Nanobody variants against a bacterial DUF1844 domain-containing protein

A proline in a loop of this bacterial DUF1844 domain-containing protein offered a binder both a ring to pack against and a backbone oxygen to accept a hydrogen bond. Helices formed much of the remaining site. All structures and outcomes here were predicted by a model, and none was measured.

Target sequence: MSSGDEKRGETFVMRGEARSASEESISFSTFIVGLGTAVLIHLGGAPNPETGQTEKDLPLARQNLDLLSMLRAKTRGNLTAEEEKLFDGLLADLRLRYVEATKR

Starting nanobody: EVQLLESGGGEVQPGGSLRLSCAASGFTFSSPFMSWYRQAPGKQREWVSTINSGGRTFYAESVKGRFTISRDNAKNTLYLQMSSLRAEDTAVYYCATYVLIERGGGFSIRMYWGQGTLVTVKP

Numbering is sequential along each chain, without an antibody scheme. That proline, target P49, initially met binder F33 in CDR1 and T50 in CDR2, the first two binding loops, while CDR3 reached across the helical surface. Each trial modified the best design so far.

Trial 1. Y98H gave a predicted loss. In CDR3, Y98 had rested against target T37, I41 and A46 and hydrogen-bonded to the backbone of P47. The variant could not be placed reliably, so its contacts were unknown. Histidine may have been too polar for this largely nonpolar patch.

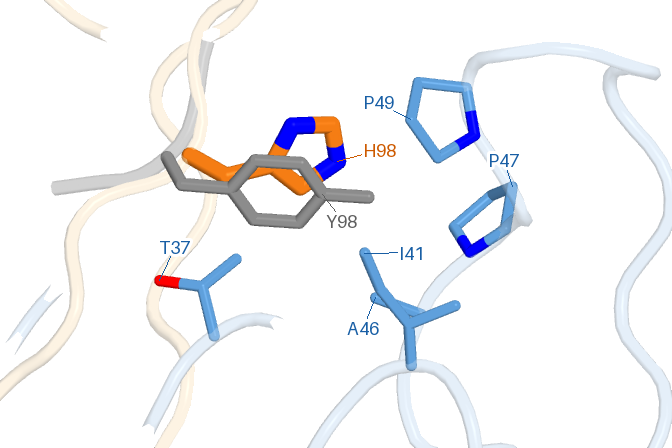
Y98H overlaid on the earlier pose, with the old side chain gray, the new one orange and target T37, I41, A46, P47 and P49 blue. Throughout, dashed lines are the polar contacts of just the one model drawn; the text counts only contacts that most of the models share.

Trial 2. With S53N+Y98N, computed binding went down. Binder S53 in CDR2 had made no lasting contact, and no dependable complex emerged. Another polar replacement for Y98 was the likelier cause, although the changes were not separated.

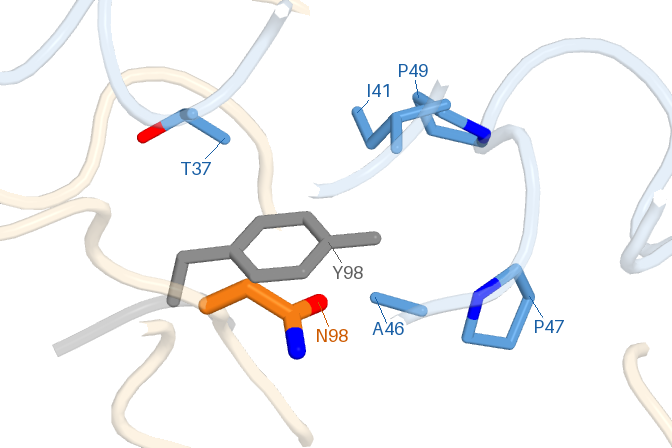
Y98N overlaid on the earlier pose beside target T37, I41, A46, P47 and P49.

Trial 3. G106R+I109L outperformed the starting design in silico and was carried forward. In CDR3, L109 kept isoleucine's packing against target T37, L40 and L90, lost G36, and added backbone hydrogen bonds to D93 and R97. Binder R106 only grazed target L96, while binder L100 gained target L90. The loop may have settled better against the helices, but neither change could be credited alone.

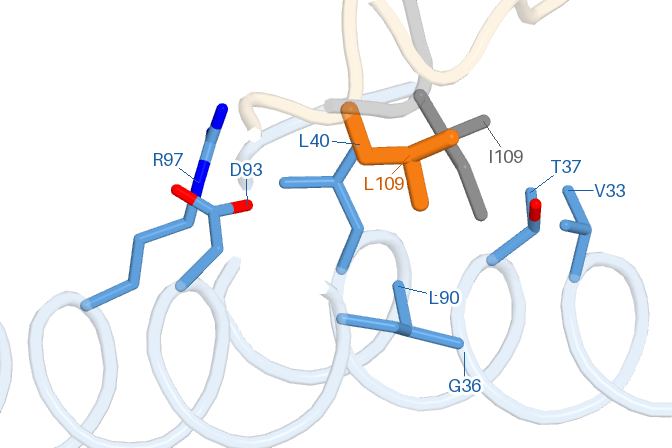
I109L among target G36, T37, L40, L90, D93 and R97.

Trial 4. P32F+F107H produced a large predicted loss. Binder P32 in CDR1 had lain against target V33 and G34, and F107 in CDR3 against target K85, L86 and G89. The variant's placement was uncertain. Crowding at position 32, polarity at 107 or both could have been responsible.

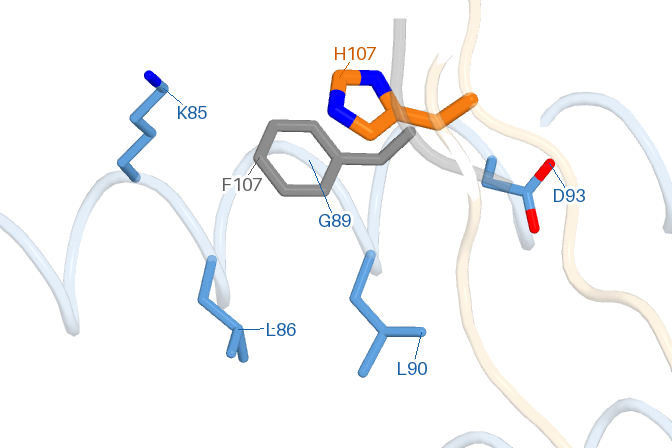
F107H overlaid on the earlier pose near target K85, L86 and G89.

Trial 5. F107N underperformed in silico. Asparagine retained target G89 but lost K85 and L86, and the salt bridge from binder E102 to target K85 disappeared. New contacts elsewhere did not compensate. Glycine leaves an open patch on a helix, which a broad phenyl ring probably covered better than a small amide.

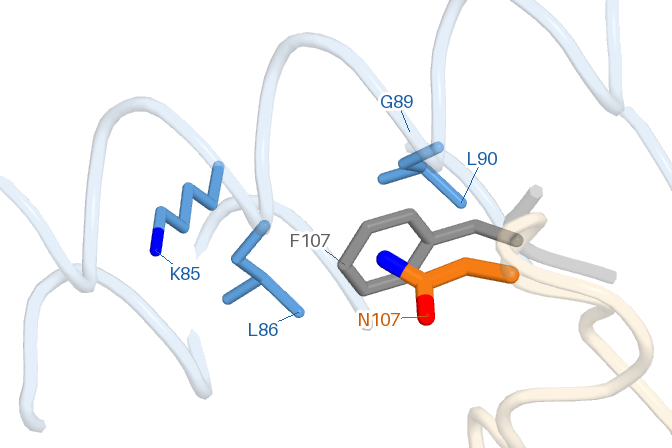
F107N facing target K85, L86, G89 and L90.

Trial 6. R110G brought a large predicted gain and was kept. This CDR3 arginine had no stable target partner, and glycine merely brushed target L40. Binder Y98 took over from W47 in touching target P49, and binder N73 hydrogen-bonded to target E24. These shifts hardly explained so large an effect. Glycine may have freed the backbone or removed repulsion near target R97.

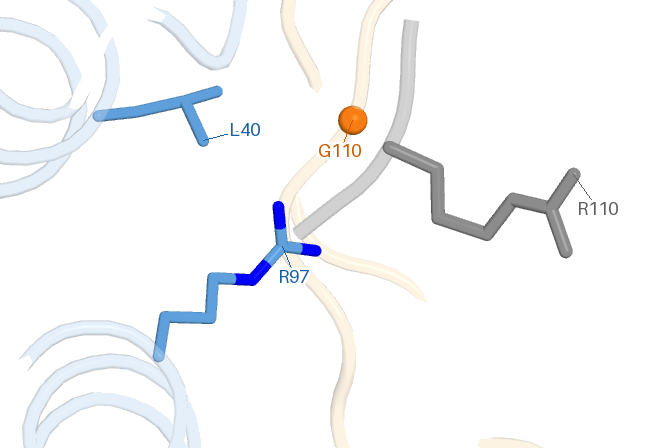
R110G near target L40 and R97.

Trial 7. Computed binding fell sharply with T50F+F107V. Binder F50 lay against target P49 and E50 but lacked the hydroxyl for threonine's hydrogen bond to the P49 backbone. Binder V107 reached target G89 without K85 or L86. Both changes removed interactions, so either or both could have mattered.

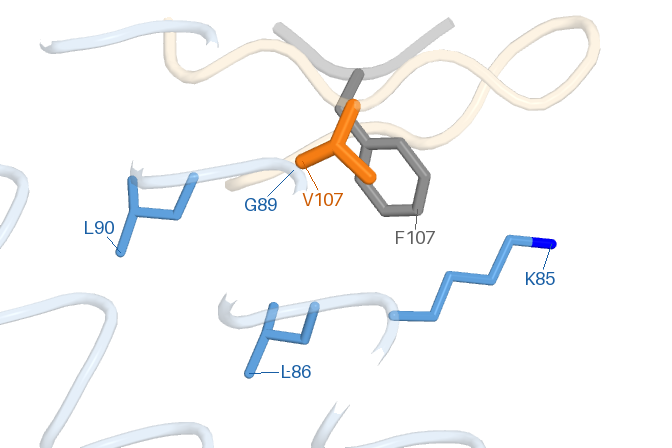
F107V beside target K85, L86, G89 and L90.

Trial 8. M111F left computed binding about the same, and methionine stayed. This CDR3 position kept its contact with target P47 and added A46. Binder Y98 gained target I41, while binder N73 lost its hydrogen bond. The target loop apparently accepted either hydrophobic side chain without rewarding the larger one.

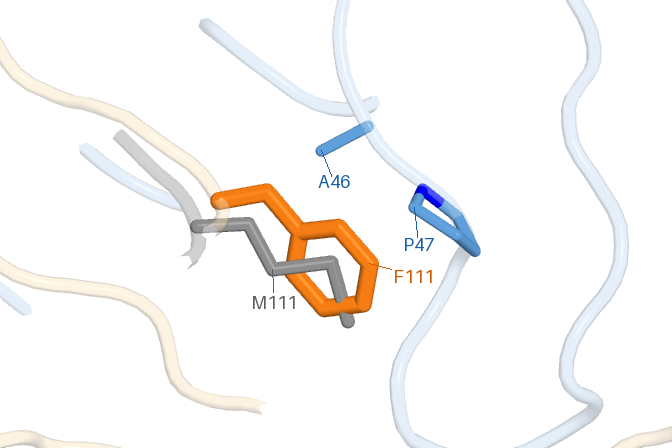
M111F next to target A46 and P47.

Trial 9. L100V led to a predicted loss. In CDR3, leucine had spanned target V33, L86 and L90, a hydrophobic patch on the helices. Valine, one carbon shorter, no longer reached L90, and a new contact between binder F29 and target E82 did not compensate. Reach seemed to matter as well as hydrophobicity.

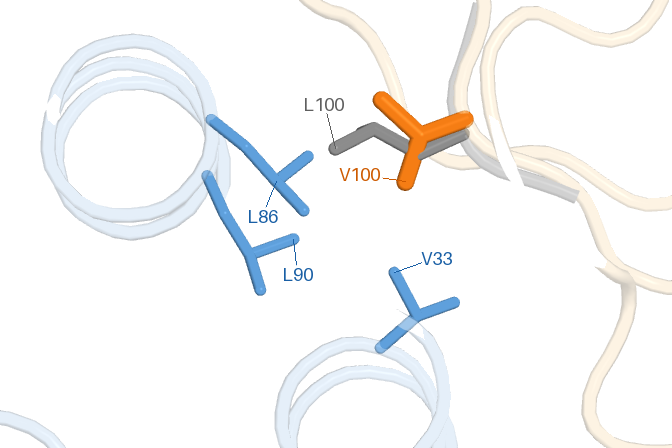
L100V against target V33, L86 and L90.

Trial 10. F33A lowered computed binding. The binder's ring had bridged target T37 on a helix and P49 in the loop, whereas alanine held neither. Hydrogen bonds from binder S30 and N73 also vanished. A methyl group was presumably too small to fill the space between helix and loop.

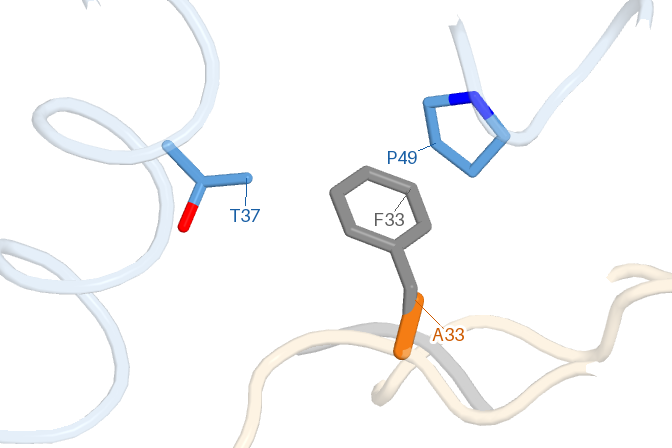
F33A with target T37 and P49.

Trial 11. In silico, F58Q underperformed the best design so far. Both side chains at this CDR2 position leaned on target E50, so the contacts did not explain the difference. A flat ring may have covered the carbon portion of the glutamate better than a flexible amide.

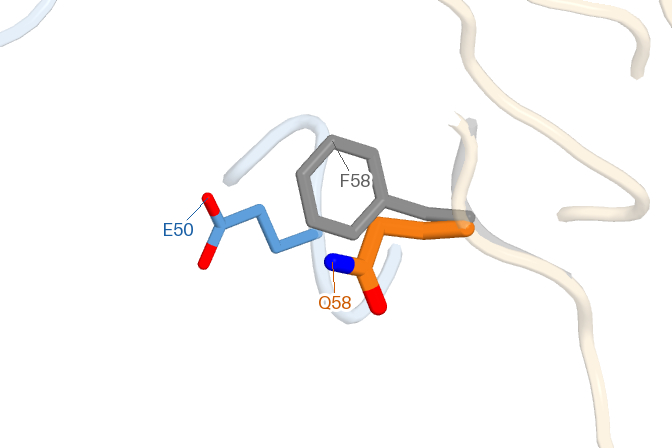
F58Q beside target E50, with the old binder overlaid on the new pose.

Trial 12. S30H made little predicted difference and was not retained. This CDR1 position exchanged a backbone hydrogen bond to target T30 for packing against target S29 and L86, and binder N73 lost its bond to target E24. The gains and losses may have roughly cancelled.

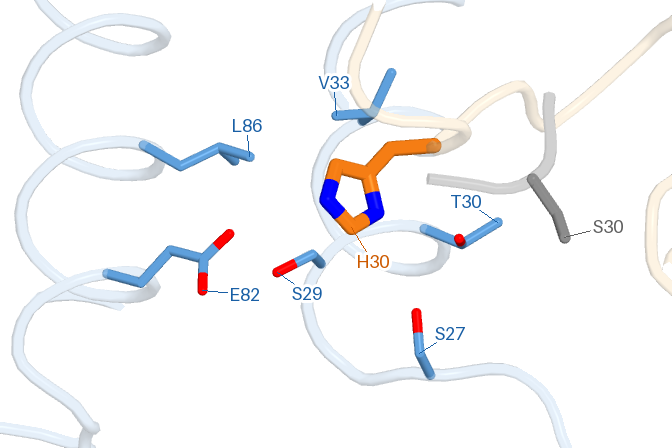
S30H near target S29, T30 and L86.

Trial 13. Computed binding went up with Y98I+I101T, and both changes were carried forward. Binder I98 kept target T37 but gave up A46, P49 and the hydrogen bond to P47, while binder P32 gained T37. Position 101, also in CDR3, had no persistent contact before or after. The contacts did not explain the gain, and neither change was tested alone. Together with trials 1 and 2, the result suggested that hydrophobic character at 98 mattered more than tyrosine's hydrogen bond.

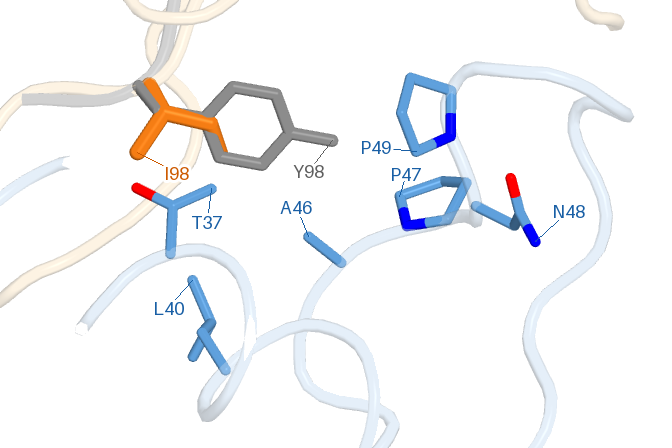
Y98I among target T37, L40, A46, P47 and P49.

Trial 14. F29L+R106I performed about equally in silico and was set aside. In CDR1, F29 had only skimmed target T30, and leucine skimmed T30 and L86. Binder position 106 lost its faint contact with target L96. The salt bridge from binder E102 to target K85 also went, suggesting that it was dispensable here.

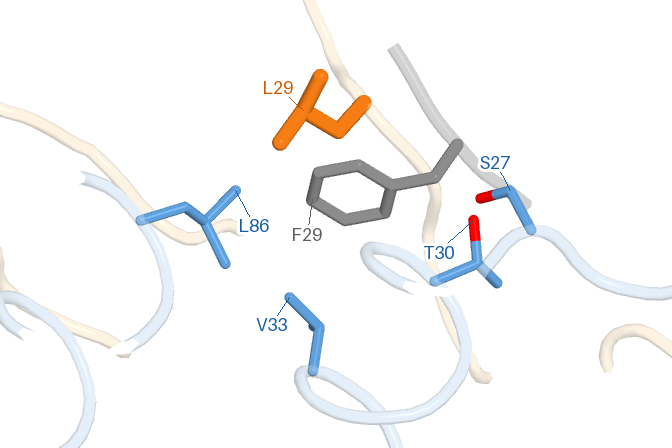
F29L near target S27, T30, V33 and L86.

Trial 15. F107E resulted in a predicted loss. Glutamate made only glancing contact with target K85, G89 and D93, and binder L100 lost target V33. Any attraction to K85 apparently failed to replace the ring's packing, and the acidic D93 may have repelled the new charge.

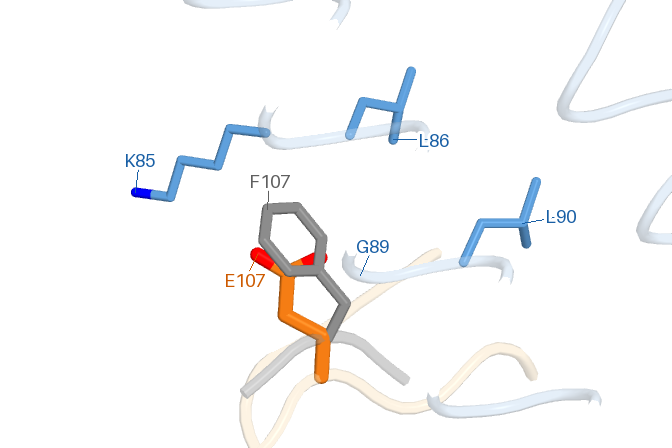
F107E facing target K85, L86, G89 and L90.

Trial 16. S30V+L109E underperformed by a wide margin in silico. Binder position 30 stayed in marginal contact with target T30. Binder E109 hydrogen-bonded to target T37 and kept L40 and R97, but lost G36, L90 and the backbone bond to D93. Burying a charge among leucines was the likelier cause, although it was not isolated.

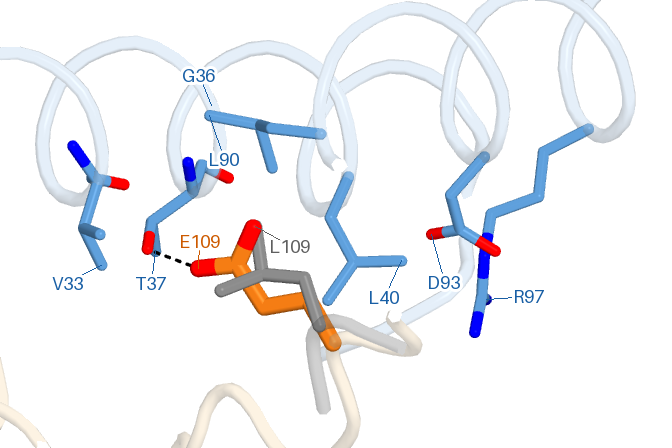
L109E among target G36, T37, L40, L90, D93 and R97.

Trial 17. After F33N+F107I, computed binding went down. Binder N33 kept target P49 but lost I41, and binder I107 kept target K85 and G89 but lost L86. Binder P32 also left target T37. Each replacement covered less than the ring it displaced, so both plausibly contributed.

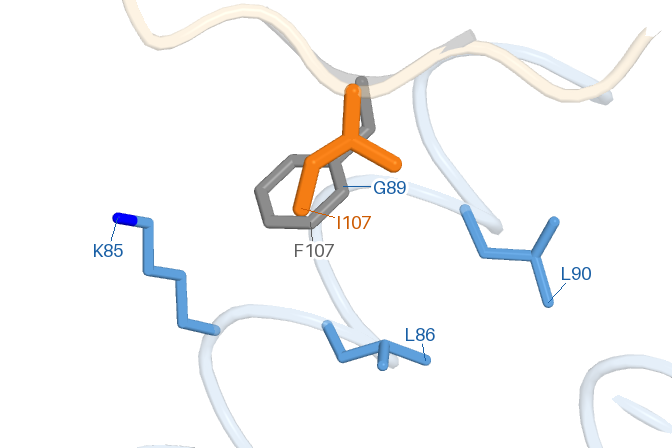
F107I beside target K85, L86, G89 and L90.

Trial 18. F29I+M111V gave neither a clear predicted gain nor a loss and was not kept. Binder I29 settled against target S29, V33 and L86. Binder position 111 shifted from target P47 to A46, while framework Y37 picked up P47. Added contacts at these apparently tolerant positions did not ensure a better design.

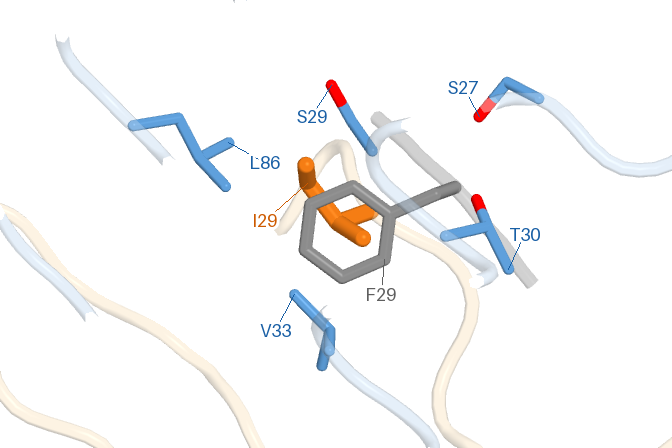
F29I near target S29, T30, V33 and L86.

Trial 19. T50I caused a large predicted loss. Isoleucine still touched target P49 but could not hydrogen-bond to its backbone. Neighbouring contacts shifted too, with binder F33 losing P49 and framework W47 trading target E50 for P49. Both threonine and isoleucine branch near the backbone, so the missing hydroxyl and extra bulk were the probable causes, consistent with trial 7.

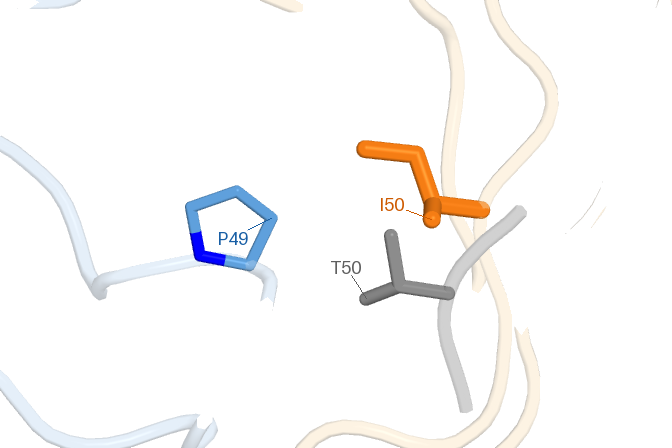
T50I against target P49.

The best design overall came from trial 13 and carried Y98I+I101T+G106R+I109L+R110G. It far outperformed the start in silico, and its interface was predicted with confidence.

Final nanobody: EVQLLESGGGEVQPGGSLRLSCAASGFTFSSPFMSWYRQAPGKQREWVSTINSGGRTFYAESVKGRFTISRDNAKNTLYLQMSSLRAEDTAVYYCATIVLTERGGRFSLGMYWGQGTLVTVKP

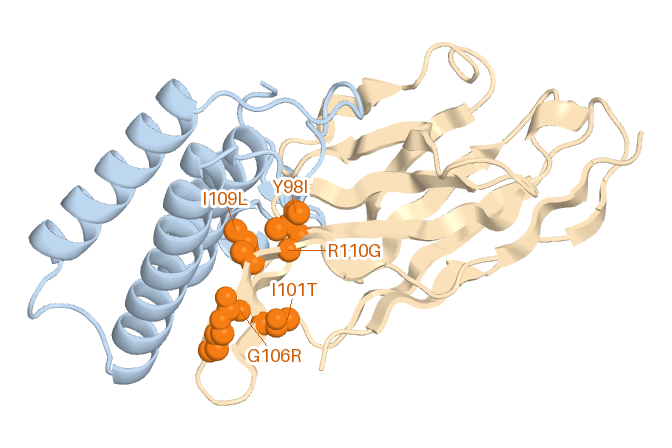
The whole final complex, with the target pale blue, the binder pale orange and side chains that differ from the start as orange spheres.

The predictions favored a binder that held the target's loop and helices together. At the loop, they favored a small hydrogen-bond donor, T50, against target P49, with aromatic F33 spanning target I41 and P49 and aromatic F58 over target E50. Binder W47, never varied, covered target E50, T51 and G52. On the helices, they favored leucine's reach at 100, a phenyl ring at 107 over target K85, L86 and G89, and a nonpolar L109 against target L40 and L90, its backbone bonded to D93 and R97. A hydrophobic residue suited binder position 98, and glycine suited 110 far better than arginine, whereas 29, 30, 106 and 111 appeared tolerant. The predictions disfavored polar or charged replacements at 58, 98, 107 and probably 109, smaller side chains at 33, 100 and 107, and bulky nonpolar residues at 50.